Designing a minibinder for a Streptomyces STAS domain

How can a small protein grip a helical surface that mixes greasy side chains with polar and charged ones? On this STAS domain-containing protein from Streptomyces, leucines and a valine share the site with a histidine, a tyrosine, an aspartate and arginines. A binder has to cover the nonpolar parts while leaving polar groups with a partner or access to water. All structures and binding effects described here are computed, and none is measured.

Target sequence: MSVEAEVTVTVVDDVRIVRVAGDYDAEGAETLAHALALPAETGTSGTVVDLAKVTFADSSFLHTLLAAQYRHQTSGIPLVLAEVTPVLQRLLELTDVARAFTVAQTVPTATETVHARKSSTRRQ

Starting binder, 64 residues: SFLDYSPEEIVEMMKERMKGMSADEKFEYLAKMLGILEAAMGKEKWSEFFKFYVRNFREIMESQ

Here is the predicted structure of the unmutated complex.
Amino acid sequence: MSVEAEVTVTVVDDVRIVRVAGDYDAEGAETLAHALALPAETGTSGTVVDLAKVTFADSSFLHTLLAAQYRHQTSGIPLVLAEVTPVLQRLLELTDVARAFTVAQTVPTATETVHARKSSTRRQ
Amino acid sequence: SFLDYSPEEIVEMMKERMKGMSADEKFEYLAKMLGILEAAMGKEKWSEFFKFYVRNFREIMESQ
């Protein structure tokens, strides 16, 4: 039985923490894309995507992450992946998606990375 | 058929069809097109194409 995609957003120290859980199909990917959409105004230092609870991912999920990264980069807002499991890491590497992202081991480290990148530059 | 085209040729066809689209429209079109291509290609051809697509994603989004 697949677990339906669940996405929660919290804000910690002006960083959006987007927690992603479950299995992703096209509907789940749309839910994630909406959660990763940037606000109309700058209101956060950046986004951390917490992937610790992702149980299944496919090309739709990967495309959604790429689209979010592109939108963040063009807006000068950092996006960092956190808590990438060994299975997901291998998928990101096999598909060459890993090269598009900054990855941190933990959510706190990812949050620090967001702050460091925001203060130094908008490019990336 | 798309099966007869290289990844580069497919990407160029997608860029042509996306002329005039906003970024949001491109995201929606690409999501649908990737689903169609994945269904039409075997696993090996899909893997080769998707790697090419990922490597060129920025260029694809910035086309025009």
């Amino acid at each position: 039985m697949s677990v339906e995609a669940e996405v929660t957003v919290t804000v910690v120290d002006d960083v959006r923490i987007v927690r992603v859980a479950g299995d992703y199909d096209a509907e789940g990917a749309e839910t994630l894309a909406h959660a990763l959409a940037l606000p109309a105004e700058t209101g956060t230092s950046g986004t951390v995507v917490d992937l610790a609870k992702v149980t299944f991912a496919d090309s739709s999920f990967l495309h959604t992450l790429l689209a979010a990264q592109y939108r963040h980069q063009t807006s000068g807002i950092p996006l960092v992946l956190a808590e990438v499991t060994p299975v997901l890491q291998r998928l990101l590497e096999l598909t060459d998606v890993a090269r598009a992202f900054t990855v941190a081991q933990t959510v706190p480290t990812a949050t620090e990375t967001v702050h460091a990148r925001k203060s130094s530059t908008r490019r990336q | 058929s798309f099966l007869d085209y290289s990844p580069e040729e497919i990407v160029e066809m997608m860029k042509e069809r996306m002329k005039g689209m906003s970024a949001d429209e491109k995201f929606e079109y690409l999501a649908k097109m990737l689903g169609i291509l994945e269904a039409a290609m075997g696993k090996e051809k899909w893997s080769e194409f998707f790697k090419f697509y990922v490597r060129n994603f920025r260029e694809i989004m910035e086309s025009q």

The binder meets the target through its second and third helices. Each design makes one substitution in the parent sequence, meaning the best binder so far, and is compared with it.

The binder's Met61, on the third helix, rests against the target's Tyr70. Is Met61 to Tyr predicted to damage the interface? Yes, binding likely suffers. The design has no reliable docked position, so its contacts cannot be read. A rigid ring may fit less easily beside Tyr70 than flexible methionine.

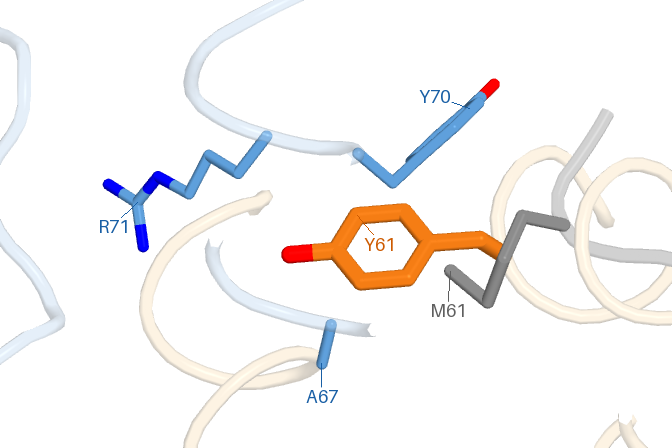
Met61 to Tyr near the target's Ala67, Tyr70 and Arg71, with the old side chain gray, the new one orange and target residues blue. These views use one predicted model apiece and draw its polar contacts as dashes; the discussion ignores those that don't recur across predictions.

Val54, on the same binder helix, nestles against the target's Leu66 and Val97. Would Val54 to Leu make predicted binding worse or better? Worse. No dependable arrangement of the complex emerges. Both residues are hydrophobic, so leucine's extra length or different branching is the likely difficulty.

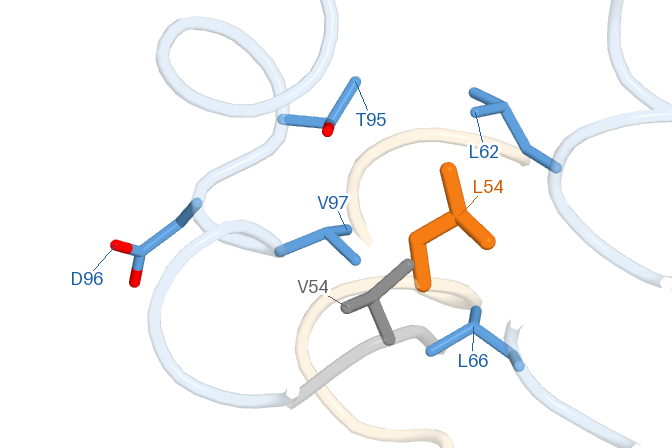
Val54 to Leu with the target's Leu62, Leu66, Thr95, Asp96 and Val97.

Ala23, on the binder's second helix, has no lasting contact with the target. What is the computed outcome of Ala23 to Tyr? No meaningful shift. The tyrosine hydrogen-bonds to the backbone of the target's Ala67 and lies against Tyr70 and Arg71. However, the binder's Phe27 leaves those last two residues, and both it and Leu30 gain contact with the target's His63. The gains and losses may simply cancel.

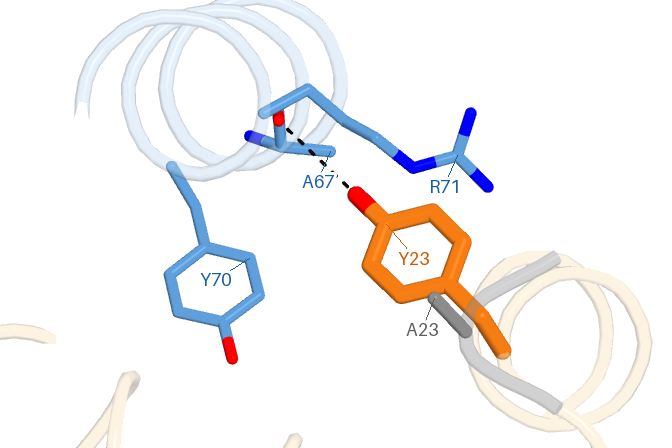
Ala23 to Tyr with the target's Ala67, Tyr70 and Arg71.

The binder's neighboring Asp24 forms a salt bridge with the target's Arg71. Is Asp24 to Glu predicted to improve on the parent sequence? No, the two are roughly equal. Glutamate keeps the bridge, suggesting that either length of acidic side chain can reach the flexible arginine.

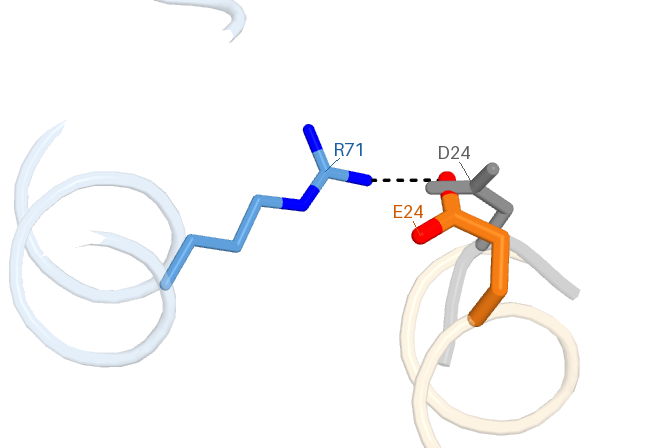
Asp24 to Glu with the target's Arg71.

Arg58, on the binder's third helix, leans on the target's Tyr70 and hydrogen-bonds to Gln73. Does predicted binding rise after Arg58 to Gln? No, it stays flat. Glutamine only grazes Gln73, so arginine's contacts appear to bring little net benefit.

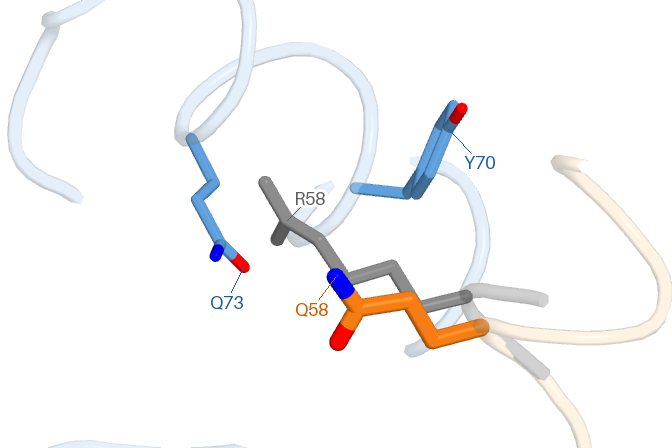
Arg58 to Gln with the target's Tyr70 and Gln73.

The binder's Phe57 lies against the target's His63, Leu66, Ala67 and Tyr70. Is Phe57 to Asp expected to harm the interface? Yes, binding likely suffers, and the binder cannot be placed with confidence. Aspartate probably leaves this largely nonpolar patch uncovered and puts a charge where water is scarce.

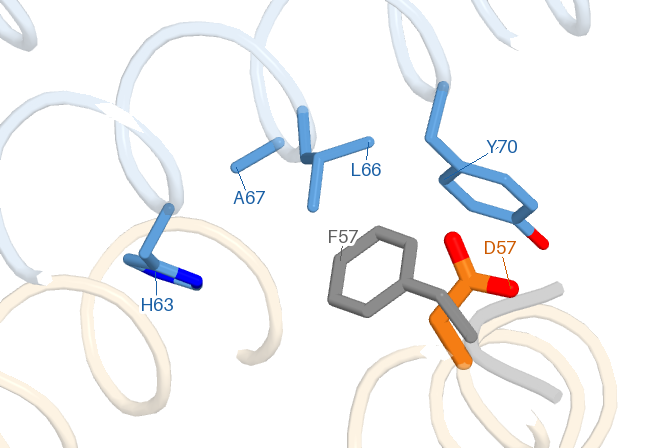
Phe57 to Asp with the target's His63, Leu66, Ala67 and Tyr70.

Leu30, on the binder's second helix, just brushes the target's His63. Would Leu30 to Phe weaken or strengthen modelled binding? Weaken it. The design settles into no trustworthy binding position, perhaps because the ring crowds the histidine. The starting binder remains the parent sequence.

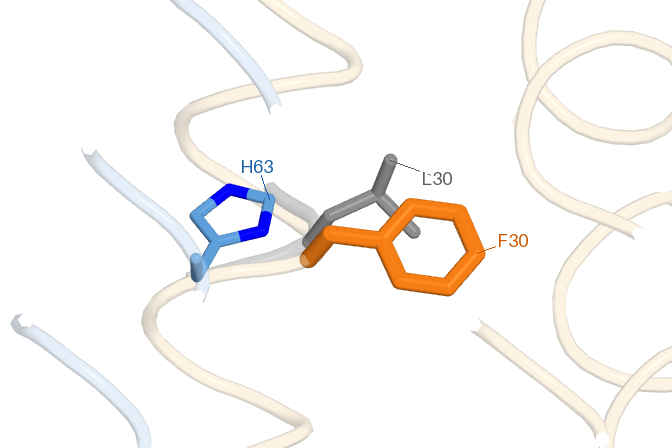
Leu30 to Phe with the target's His63.

Ser47, on the binder's third helix, makes no consistent contact with the target. What is the predicted result of Ser47 to Leu? An improvement. Leucine reaches the target's Leu94 and Thr95, probably burying nonpolar surface that small, polar serine leaves exposed. Leu47 joins the parent sequence.

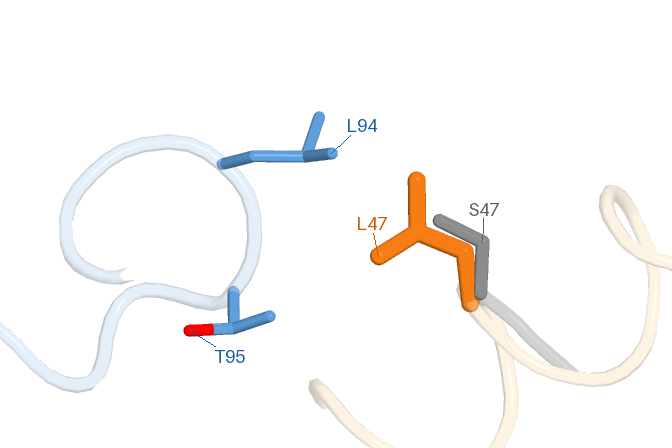
Ser47 to Leu with the target's Leu94 and Thr95.

The binder's Arg58 still touches the target's Tyr70 and hydrogen-bonds to Gln73. Is Arg58 to Ile computed to be a step forward? No, it is about level with the parent sequence. Isoleucine keeps the Tyr70 contact and gives up the hydrogen bond, again suggesting that this bond is dispensable. Arginine stays.

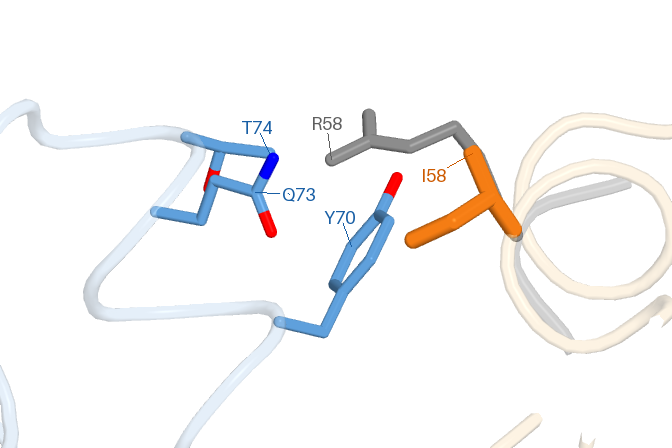
Arg58 to Ile with the target's Tyr70, Gln73 and Thr74.

In the current parent sequence, Leu30 sits against the target's His63. Does predicted binding rise after Leu30 to Glu? Yes, it rises sharply. Glutamate lies along His63 and also hydrogen-bonds to it. The binder's Tyr53 now presses on the histidine too, while Phe57 loses contact with it and Phe27 loses a backbone hydrogen bond to it. A carboxylate can accept a hydrogen bond from the histidine ring, as neither leucine nor phenylalanine can, which plausibly explains the gain. Glu30 is carried forward.

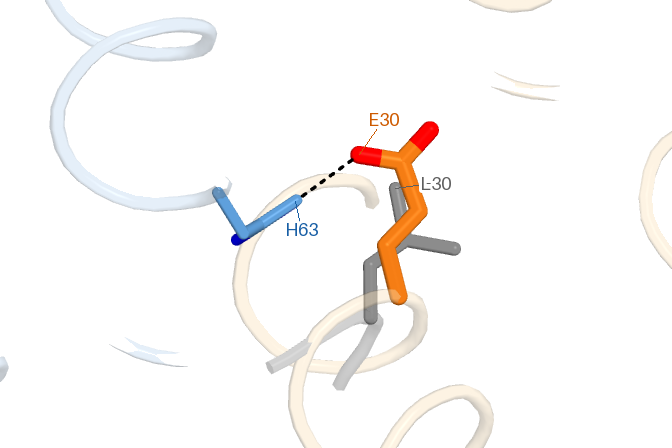
Leu30 to Glu with the target's His63.

The binder's Leu47 covers the target's Leu94 and Thr95. Is Leu47 to Asp predicted to damage the interface? Yes, binding likely suffers. Aspartate holds no steady contact, and the binder's Lys51 comes away from Thr95, although Phe50 gains contact with the target's Ser59. Like serine, aspartate seems too short and polar for this patch.

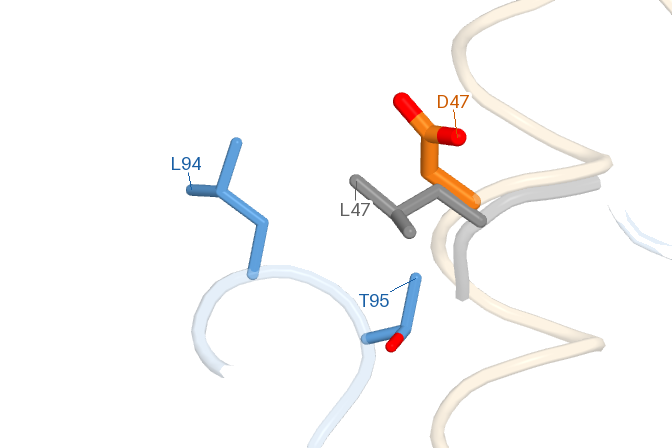
Leu47 to Asp with the target's Leu94 and Thr95.

Asp4, in a loop near the start of the binder, has no regular contact with the target. Would Asp4 to Gly make predicted binding worse or better? Much worse. Glycine makes no steady contact either, and the only new one is between the binder's Phe27 and the target's His63. The contacts do not explain the loss; an effect on the binder's own fold is one possibility.

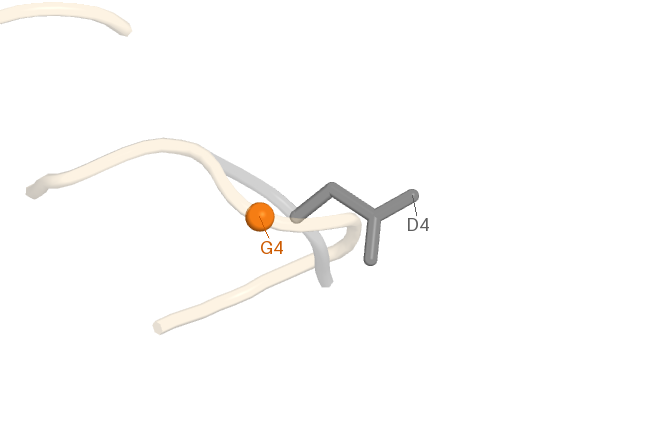
Asp4 to Gly, with no target residue close enough to be drawn.

The binder's Met61 still rests on the target's Tyr70. What is the modelled outcome of Met61 to Trp? A large reduction, with no convincing placement on the target. Taken with the tyrosine design, this suggests that bulky aromatic rings fit poorly here.

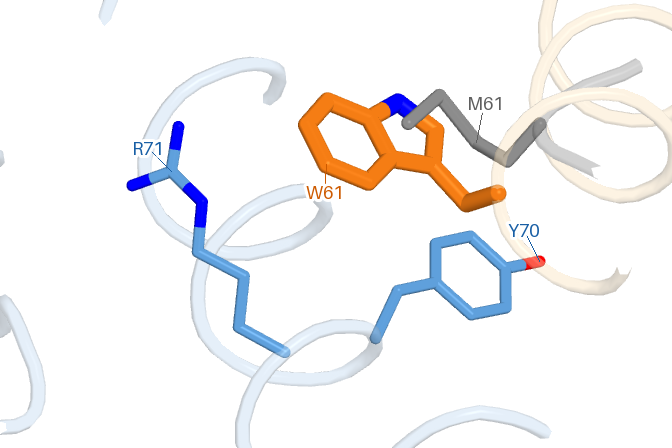
Met61 to Trp with the target's Tyr70 and Arg71.

The binder's Glu30 both touches and hydrogen-bonds to the target's His63. Is Glu30 to Ile predicted to improve on the parent sequence? No, it is a long step backward. Isoleucine touches His63 but cannot hydrogen-bond through its side chain. The binder's Phe27 regains its backbone bond to the histidine and Tyr53 stops pressing on it, partly restoring the arrangement seen with leucine. Nonpolar contact alone appears to serve His63 less well.

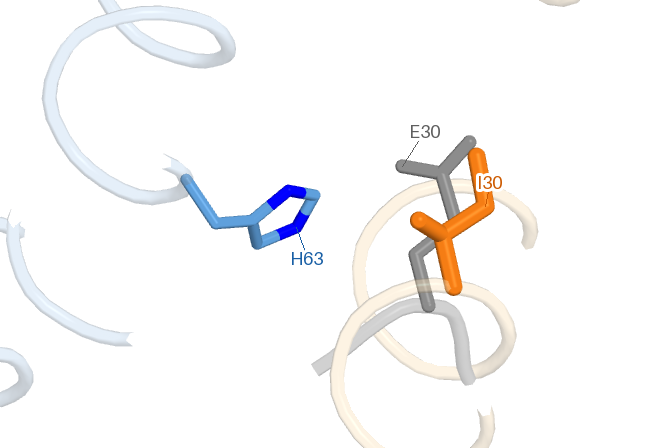
Glu30 to Ile with the target's His63.

Glu62, near the end of the binder's third helix, lies against the target's Tyr70. Does computed binding rise after Glu62 to Tyr? No, it falls steeply, and the position of the binder becomes uncertain. Added bulk or lost charge could be responsible, and this design cannot separate the two.

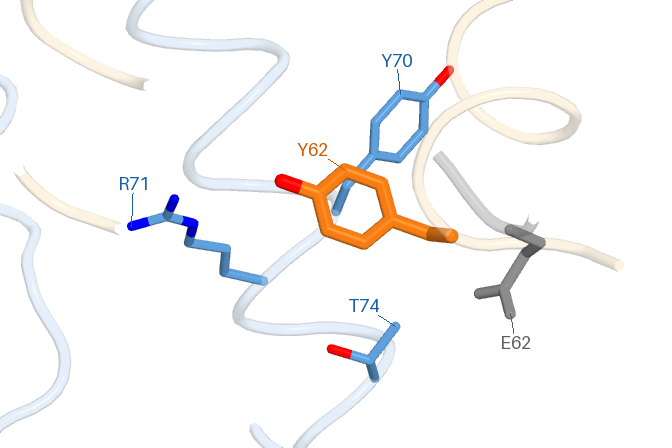
Glu62 to Tyr with the target's Tyr70, Arg71 and Thr74.

The binder's Arg58 now contacts the target through its hydrogen bond to Gln73. Is Arg58 to Asn expected to damage the interface? No, it likely benefits binding, and Asn58 is kept. Asparagine only skims Tyr70 and Gln73, so contacts do not account for the gain. A shorter side chain may be easier to accommodate, but the neutral glutamine and isoleucine results come from earlier parent sequences, which limits the comparison.

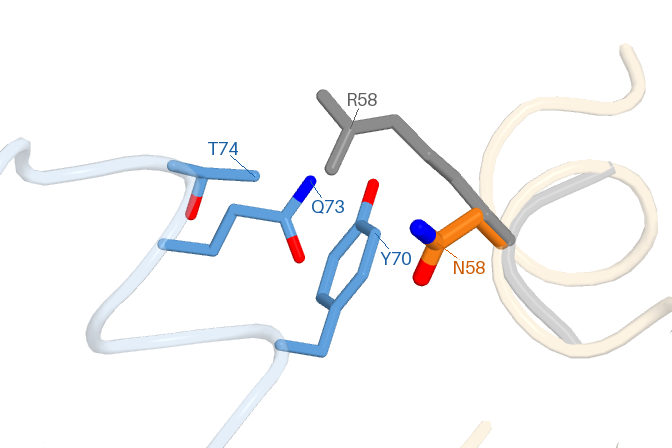
Arg58 to Asn with the target's Tyr70, Gln73 and Thr74.

The best design overall combines Ser47 to Leu, Leu30 to Glu and Arg58 to Asn. It is predicted to bind far better than the starting binder, and its interface is modelled with confidence.

Final sequence: SFLDYSPEEIVEMMKERMKGMSADEKFEYEAKMLGILEAAMGKEKWLEFFKFYVRNFNEIMESQ

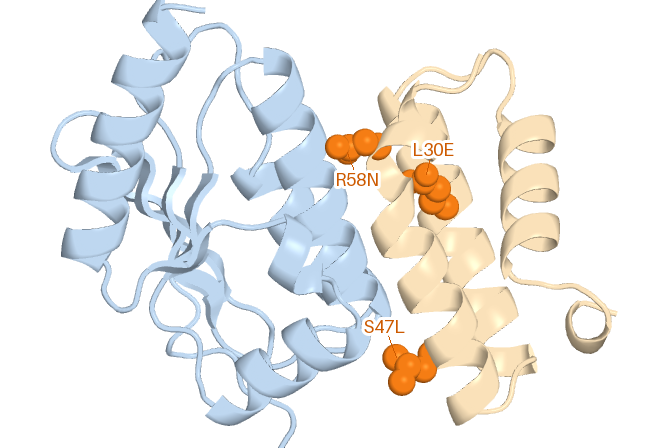
The whole final complex, with the target pale blue, the binder pale orange and side chains that differ from the start as orange spheres.

For this target, the predictions favor a hydrophobic stripe along the binder's third helix: Leu47 on the target's Leu94 and Thr95, compact Val54 on Leu66 and Val97, and aromatic Phe57 on Leu66, Ala67 and Tyr70. The target's His63 is best served by a hydrogen-bonding partner, Glu30, with the binder's Tyr53 alongside. Either acidic residue at binder position 24 pairs with Arg71, and near the target's Tyr70 the preferred set is Asn58, Met61 and Glu62. The binder's Phe27, Leu34, Glu38, Phe50, Lys51 and Arg55 also make contact, but their preferences are untested.

The predictions argue against aspartate at binder positions 47 and 57, leucine at 54, nonpolar residues at 30, large aromatic rings at 61 and 62, and glycine at 4. They favor fitted nonpolar side chains over the target's greasy patches and a polar partner for its histidine, rather than added bulk.